Designing a nanobody against a Paenibacillus SAV0927 family protein

The target is a SAV0927 family protein from Paenibacillus, or possibly one domain of it. The site is a mostly helical surface with adjoining loops, offering both charged side chains and exposed backbone.

Target sequence: MYEHLYEVTEQANVSFIGWAAEQGRYDFALIYSNHFIGKTLVVCMQTGRSTLLSEEDLTPEQVRVSFQLEDMTSAKEAVQILSTRIPALQVRDQY

Starting nanobody (VHH): QVQLQESGGGLVQAGGSLRLSCAASGNSYLTGYMGWYRQAPGKEREFVAAINRAGYIEYADSVKGRFTISRDNAKNTVYLQMNSLKPEDTAVYYCASGGPEYWGQGTQVTVSS

Predicted complex (target, then binder):
């Protein structure tokens, strides 16, 4: 037996971005949801990894580990791509 | 849209220092990755340094150890501290954001020997 803790439904914007790296391609899905305070859910389709990211998380070391990217070059590219697509703040806390 | 306002350029003797500033306003996505490029007369614009909001920094090899980029996220402002300046550093320095889709008007840096 388990207890139902919550259920929330929303309509959310999703962006898909693909980019070519030396050893192949990466595809990221970015889910912009009000359910995640101050974070964006990002999915790497090639590695099957996902994580919640805010602007403070966008370093090559953290991105490489979070998505299990093959090398630091790919991680640096991902940081550049994500840095203009993950907002500094979700608007929820500013009004 | 984003607006970028550079300041801090000028004339300085070789070996001297200058600090450039770039204040940004507008779309917060576009200011997540900001940097500096420079263009000397008759040359192509070249990358100098860039920084994101997490503090990840890249430098061109020609300026490593002499230039330091930083940012104040609360003021949405990026700084370029330029030390040990050489005549080869003479250029118009441009602030850029959004992979460099948006540019400021530039500030002149002139290094005399």
């Amino acid at each position: 037996m388990y207890e139902h803790l919550y259920e929330v439904t929303e309509q959310a914007n999703v962006s898909f971005i693909g980019w070519a790296a030396e050893q192949g391609r990466y595809d990221f899905a970015l889910i912009y949801s009000n359910h995640f305070i101050g974070k964006t859910l990002v999915v790497c389709m090639q590695t099957g990894r996902s994580t919640l990211l805010s602007e403070e998380d966008l370093t090559p070391e953290q991105v490489r580990v979070s998505f299990q990217l093959e090398d630091m070059t790919s991680a640096k590219e991902a940081v550049q791509i994500l840095s203009t697509r993950i907002p500094a703040l979700q608007v929820r806390d500013q009004y | 849209q984003v607006q970028l306002q550079e300041s801090g350029g000028g004339l300085v003797q070789a070996g001297g220092s200058l600090r450039l500033s770039c204040a940004a306003s507008g779309n917060s996505y576009l200011t997540g990755y900001m940097g500096w490029y420079r263009q000397a007369p008759g040359k192509e614009r070249e990358f100098v340094a860039a920084i994101n909001r997490a503090g990840y920094i890249e430098y061109a090899d020609s300026v490593k150890g002499r230039f330091t980029i930083s940012r104040d996220n609360a003021k949405n402002t990026v700084y370029l501290q330029m030390n040990s300046l050489k005549p080869e550093d003479t250029a118009v320095y441009y602030c850029a954001s959004g992979g460099p889709e948006y540019w400021g008007q530039g500030t002149q840096v002139t290094v005399s020997s």

All structures and outcomes here are computed, not measured, with each substitution judged by how a predicted interface responds. Numbering is sequential along each chain, not an antibody scheme, and residues belong to the binder unless assigned to the target. Each design is made from and compared with the parent sequence, the best so far.

1. What does N52Y do in CDR2? The predicted effect is strongly negative. Asn52 hydrogen-bonds to the target's Ser83 and Leu58 backbone, whereas the tyrosine design has no reliable placement. The large ring probably cannot fit where the small amide makes these bonds.

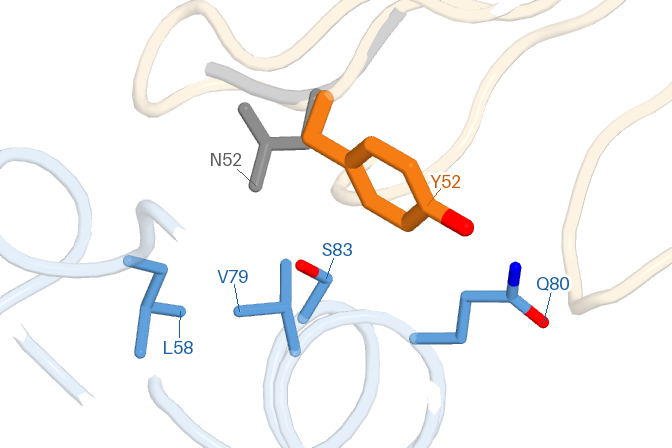
N52Y overlaid on the parent pose, with the old side chain gray, the new orange, and target Leu58, Val79 and Ser83 blue. Only one of the repeated predictions is pictured each time, with dashes for its possible hydrogen bonds; a bond that most other predictions lack is treated as absent in the text.

2. How does G32S in CDR1 fare with Y56R in CDR2? The pair has a large negative predicted effect. Gly32 grazes target Ser83, and Tyr56 rests against target Pro60, Lys76 and Val79. The new complex is uncertain, perhaps because arginine replaces aromatic packing with a positive charge near a lysine, though serine may also contribute.

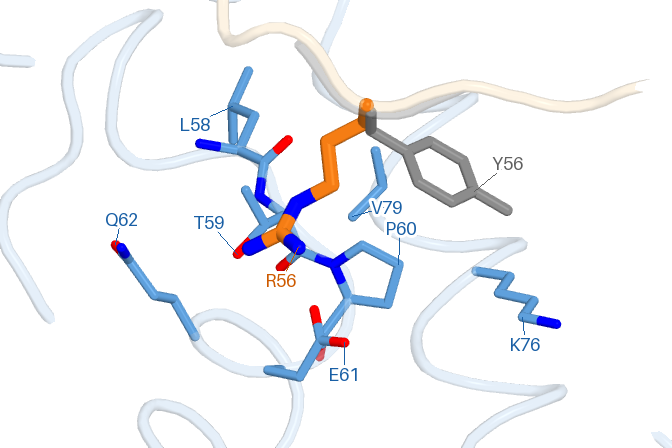
Y56R overlaid on the parent pose, near target Pro60, Lys76 and Val79.

3. What if CDR1 takes G32L and Y33V? The prediction is sharply negative. Tyr33 lies against target Gln80 and Ser83, and the design has no dependable pose. Valine may be too short to cover that surface, or leucine too bulky for glycine's place.

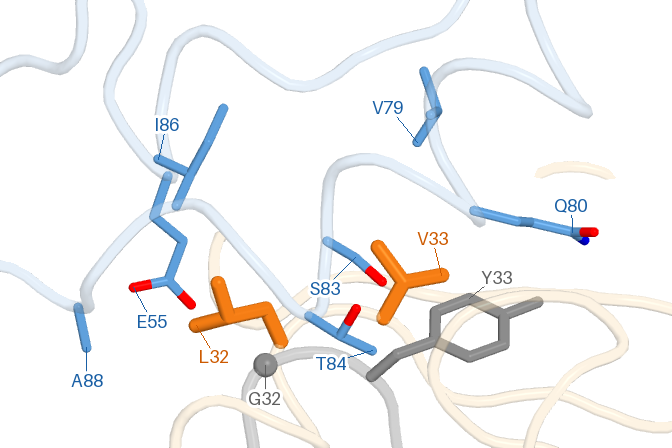
Y33V and G32L with target Gln80, Ser83 and Thr84.

4. What comes of two arginines in CDR1, S28R and Y29R? The predicted effect is positive, and this becomes the parent sequence. Position 28 has no consistent contact before or after. Arg29 keeps tyrosine's packing against target Thr84, Arg85 and Pro87, adds target Ile86, and hydrogen-bonds to the target's Thr84 backbone. That bond plausibly helps, although neither substitution is tested alone.

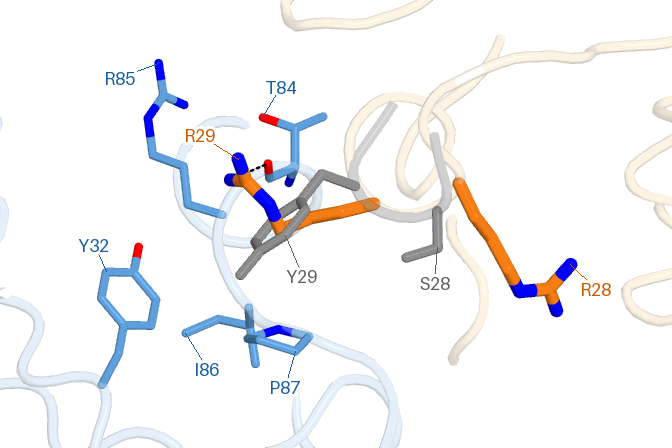
Y29R and S28R with target Thr84, Arg85, Ile86 and Pro87.

5. How do R29P and Y56F compare with this new parent? Their predicted effect is heavily negative, and the binder's placement becomes unclear. Proline cannot donate Arg29's hydrogen bond and restricts the loop, while phenylalanine keeps the ring of Tyr56 without its hydroxyl. Either change could be responsible.

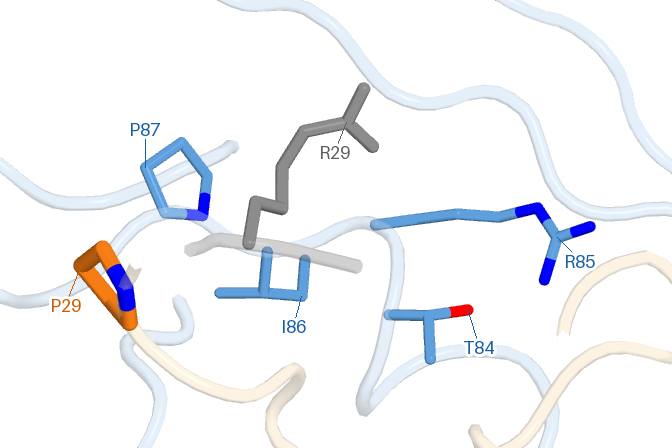
R29P overlaid on the parent pose, beside target Thr84 through Pro87.

6. Suppose CDR1 instead receives R28I and R29N? The predicted effect is positive, and both are carried forward. Ile28 brushes target Ala88 and Val91. Asn29 still packs against target Pro87, but bonds to the backbone of target Ala88 instead of Thr84. In CDR3, the Gly99 backbone gains a hydrogen bond to target Gln80. The short amide may suit this target loop better than arginine, though the gain belongs to the pair.

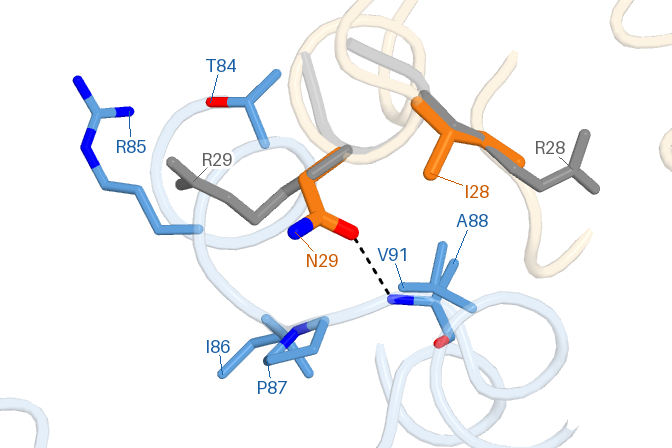
R29N and R28I with target Thr84, Pro87, Ala88 and Val91.

7. What follows from I28V together with E58Q in CDR2? A large negative effect is predicted. Ile28 only skims the target, as Glu58 does at target Lys76, yet no trustworthy pose remains. Losing a negative charge near that lysine may matter, but such light contacts explain little.

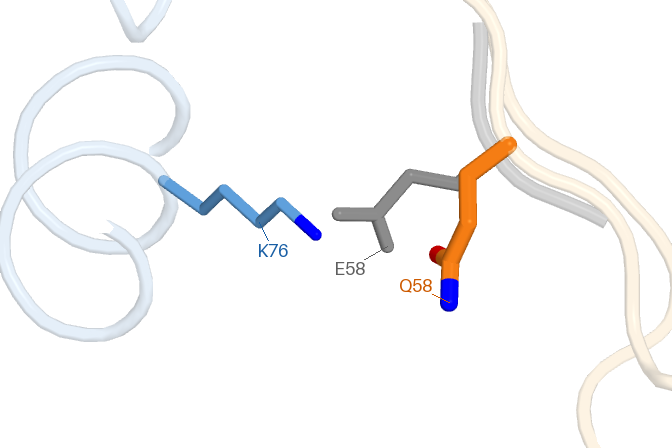
E58Q overlaid on the parent pose, near target Lys76.

8. How does CDR1 respond to L30M and G32L? The predicted effect is strongly negative. Leu30 and Gly32 lightly touch target Thr84, and Gly32 also target Ser83. With the new arrangement unresolved, one possibility is that the loop needs glycine's small size or flexibility.

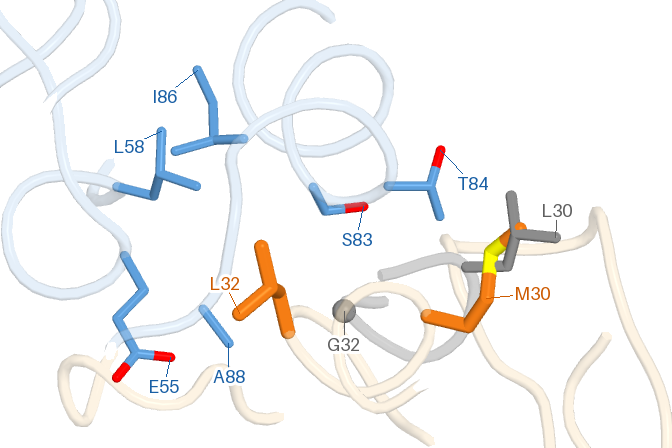
G32L and L30M with target Ser83, Thr84 and Ile86.

9. What happens with Y33V in CDR1 and R53G in CDR2? The result is a steeply negative prediction, with no settled pose. Glycine cannot supply Arg53's packing and salt bridge with target Glu55, and valine lacks the ring that meets target Gln80 and Ser83. Their separate costs are unknown.

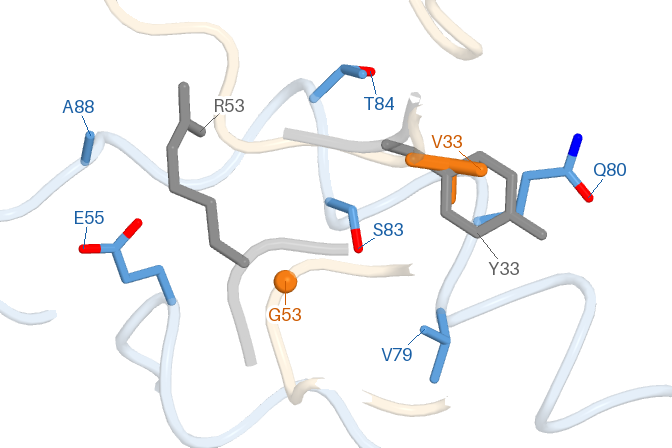
Y33V and R53G overlaid on the parent pose, near target Glu55, Gln80 and Ser83.

10. What about N29R combined with G98A in CDR3? The predicted effect is negative by a wide margin. Ala98 grazes target Thr84 just as glycine does. Arg29 gives up asparagine's contacts and merely brushes target Ser83 and Thr84, without the backbone bond it makes in design 4. Its usefulness there apparently depends on the surrounding sequence.

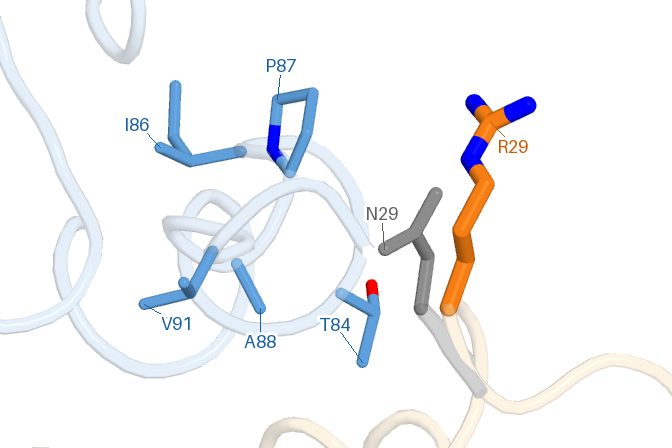
N29R with target Thr84, Pro87 and Ala88.

11. Where do Y56R and E58P take CDR2? Their predicted effect is strongly negative, leaving no reliable complex. In the parent, Tyr56 packs against target Pro60 and Lys76, with Glu58 near the same lysine. The more positive surface may repel it, and proline may distort the binder's backbone.

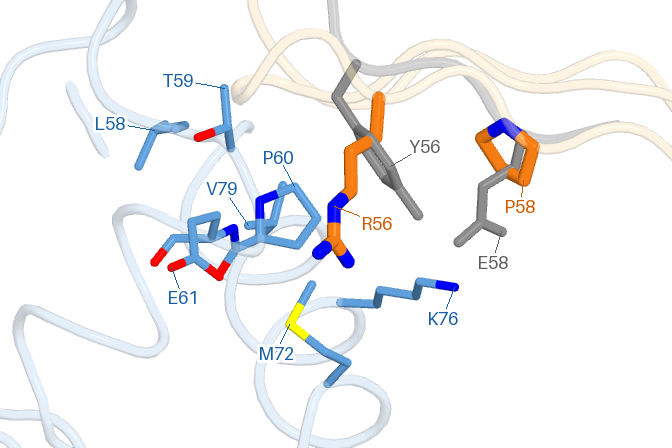
Y56R and E58P overlaid on the parent pose, near target Pro60 and Lys76.

12. What if two glycines gain side chains through G32N and G98R? The prediction is sharply negative. Both glycines lightly touch target Thr84, and the design cannot be placed with confidence. Crowding against that helix is a reasonable guess.

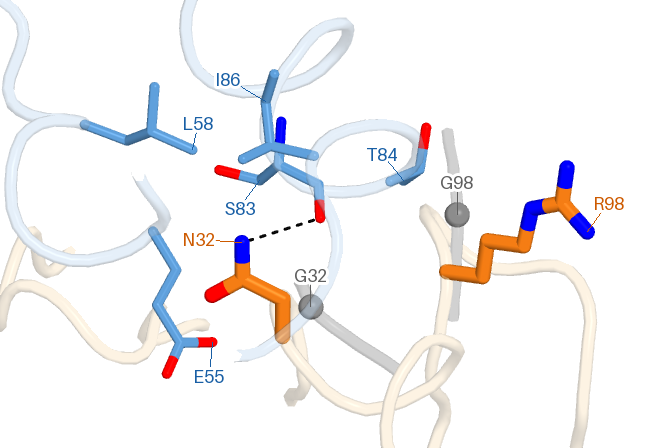
G32N and G98R with target Ser83, Thr84 and Ile86.

13. What does N52T do alone? Its predicted effect is large and negative. Thr52 just reaches target Leu58 and Val79, without asparagine's hydrogen bonds, and Gly99 loses its bond to target Gln80. Tyr33 gains contacts with target Val79 and Gln80, and Glu58 packs against target Lys76, but these do not compensate. Polarity seems insufficient without the amide's reach and geometry.

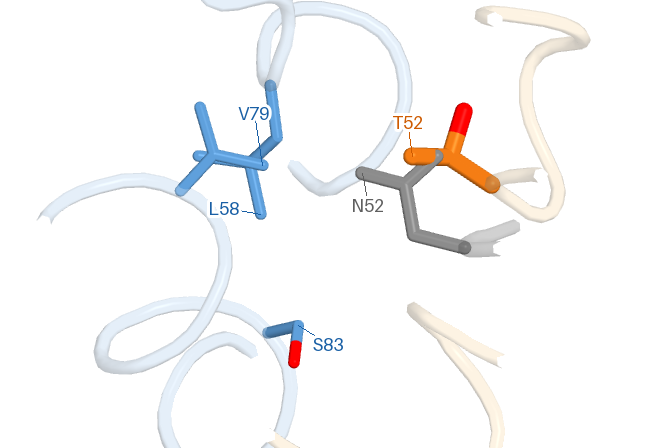
N52T with target Leu58, Val79 and Ser83.

14. And N52L at the same position? The predicted effect is again strongly negative. Leucine, close to asparagine in size, packs against target Leu58 and Val79, but its side chain cannot hydrogen-bond. Asn29, Tyr33 and Gly99 also lose contacts with target Pro87, Ser83 and Gln80, respectively, suggesting that Asn52 helps position the whole binder.

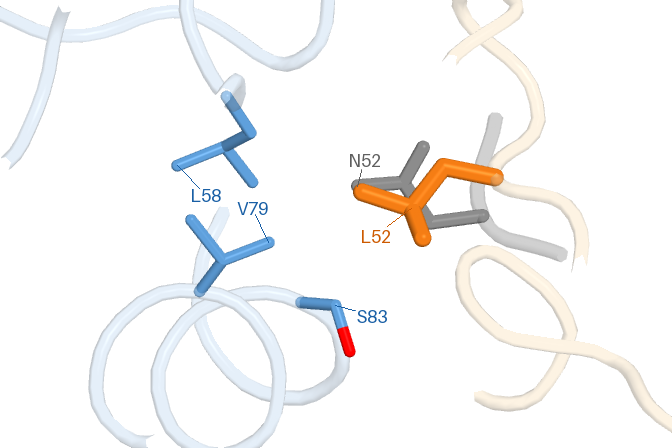
N52L with target Leu58, Val79 and Ser83.

15. How does I28M fare alongside E58Q? The design has a heavily negative predicted effect and no dependable pose. The parent's faint contacts at these positions do not account for it. Sharing E58Q with design 7 casts suspicion on the lost charge, but both designs also replace Ile28.

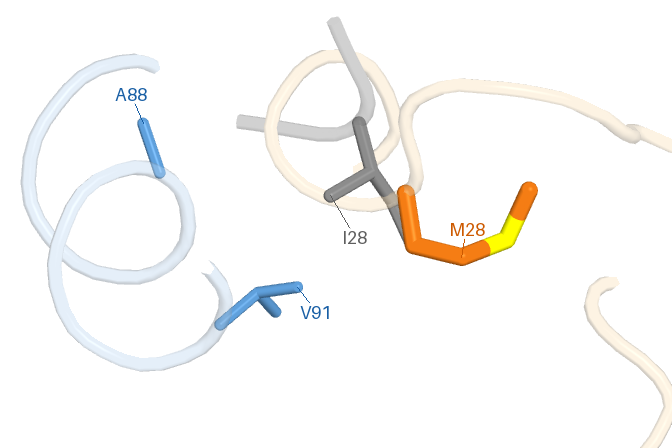
I28M with target Ala88 and Val91.

16. What results from N52D and E58I? A strongly negative effect is predicted, and the pose is uncertain. Aspartate resembles Asn52 in shape but lacks the amide donor that probably engages the target's Leu58 backbone. Isoleucine also removes the charge near target Lys76, so the cause may be shared.

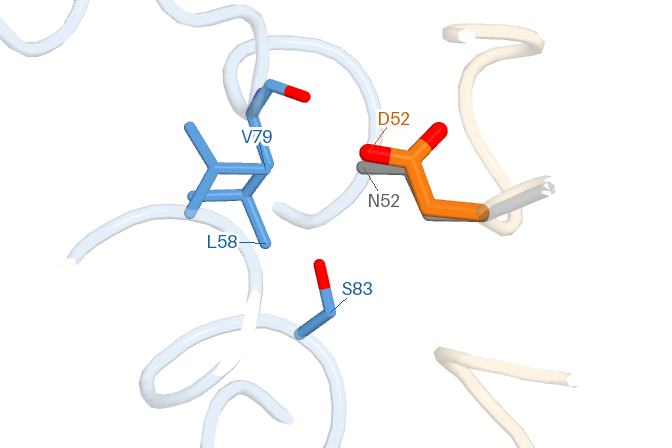
N52D overlaid on the parent pose, near target Leu58, Val79 and Ser83.

17. What is the effect of N29H by itself? It is predicted to be large and negative. Histidine retains packing against target Pro87 but loses the hydrogen bond to the target's Ala88 backbone. That bond therefore looks like an important part of Asn29's contribution.

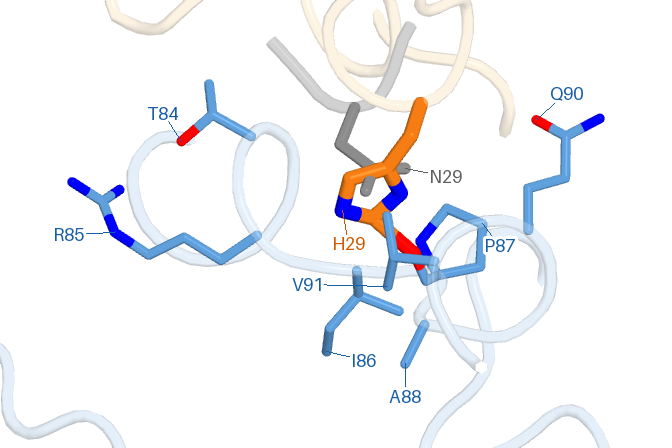
N29H with target Pro87, Ala88 and Val91.

18. What if Y33R and Y56D replace two tyrosines with charged residues? The prediction is steeply negative, with no clear placement. The rings cover target Gln80 and Ser83, and target Pro60 and Lys76, respectively. A flexible arginine and a short aspartate probably reproduce those broad surfaces poorly.

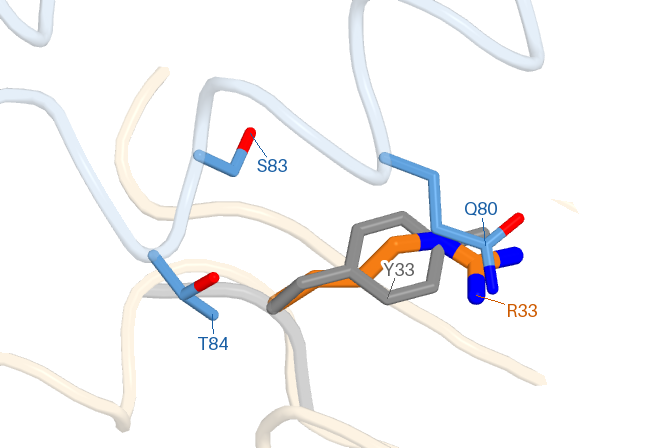
Y33R overlaid on the parent pose, near target Gln80, Ser83 and Thr84.

19. What does G99E do in CDR3? The predicted effect is positive, and the substitution is kept. In place of glycine's backbone hydrogen bond to target Gln80, Glu99 forms a salt bridge with target Arg85. As the only substitution it earns the credit, most likely through that pairing of opposite charges.

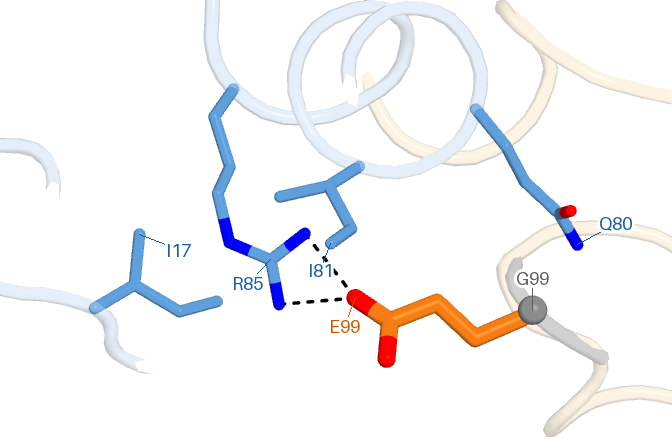
G99E with target Ile17, Gln80, Ile81 and Arg85.

Design 19 is the best overall, carrying S28I, Y29N and G99E relative to the start. It is predicted to be far better than the starting nanobody, with moderate confidence in its modelled interface.

Final sequence: QVQLQESGGGLVQAGGSLRLSCAASGNINLTGYMGWYRQAPGKEREFVAAINRAGYIEYADSVKGRFTISRDNAKNTVYLQMNSLKPEDTAVYYCASGEPEYWGQGTQVTVSS

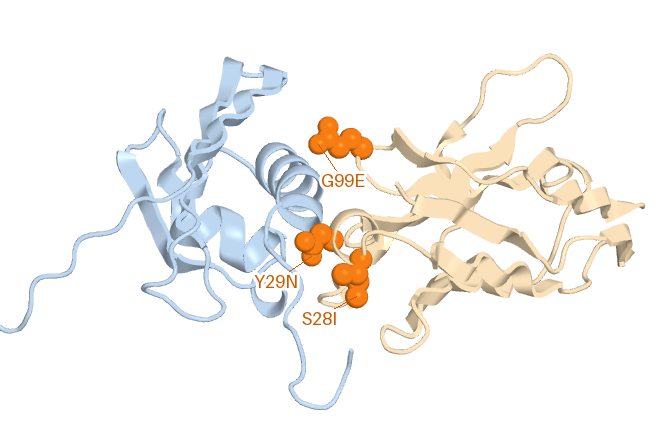
The final complex, with the target pale blue, the binder pale orange and the side chains changed from the start as orange spheres.

Against this target, the predictions favor small amides that reach exposed backbone: Asn52 for the target's Leu58 backbone and nearby Ser83, and Asn29 for the target's Ala88 backbone. They also favor complementary charges, with Glu99 pairing with target Arg85 and, in the final model, Arg53 and Glu58 pairing with target Glu55 and Lys76. Tyr33 supplies aromatic packing against target Gln80 and Ser83, as Tyr56 does against target Pro60, while the small Ala54 rests on target Glu56.

The clearest things to avoid in these predictions are replacing Asn52 and giving up the backbone bond at position 29, even when packing remains. Adding a side chain at Gly32 or Gly98, replacing Ile28 or either interface tyrosine, and removing the charge of Arg53 or Glu58 also look unfavorable, although that evidence comes only from paired substitutions.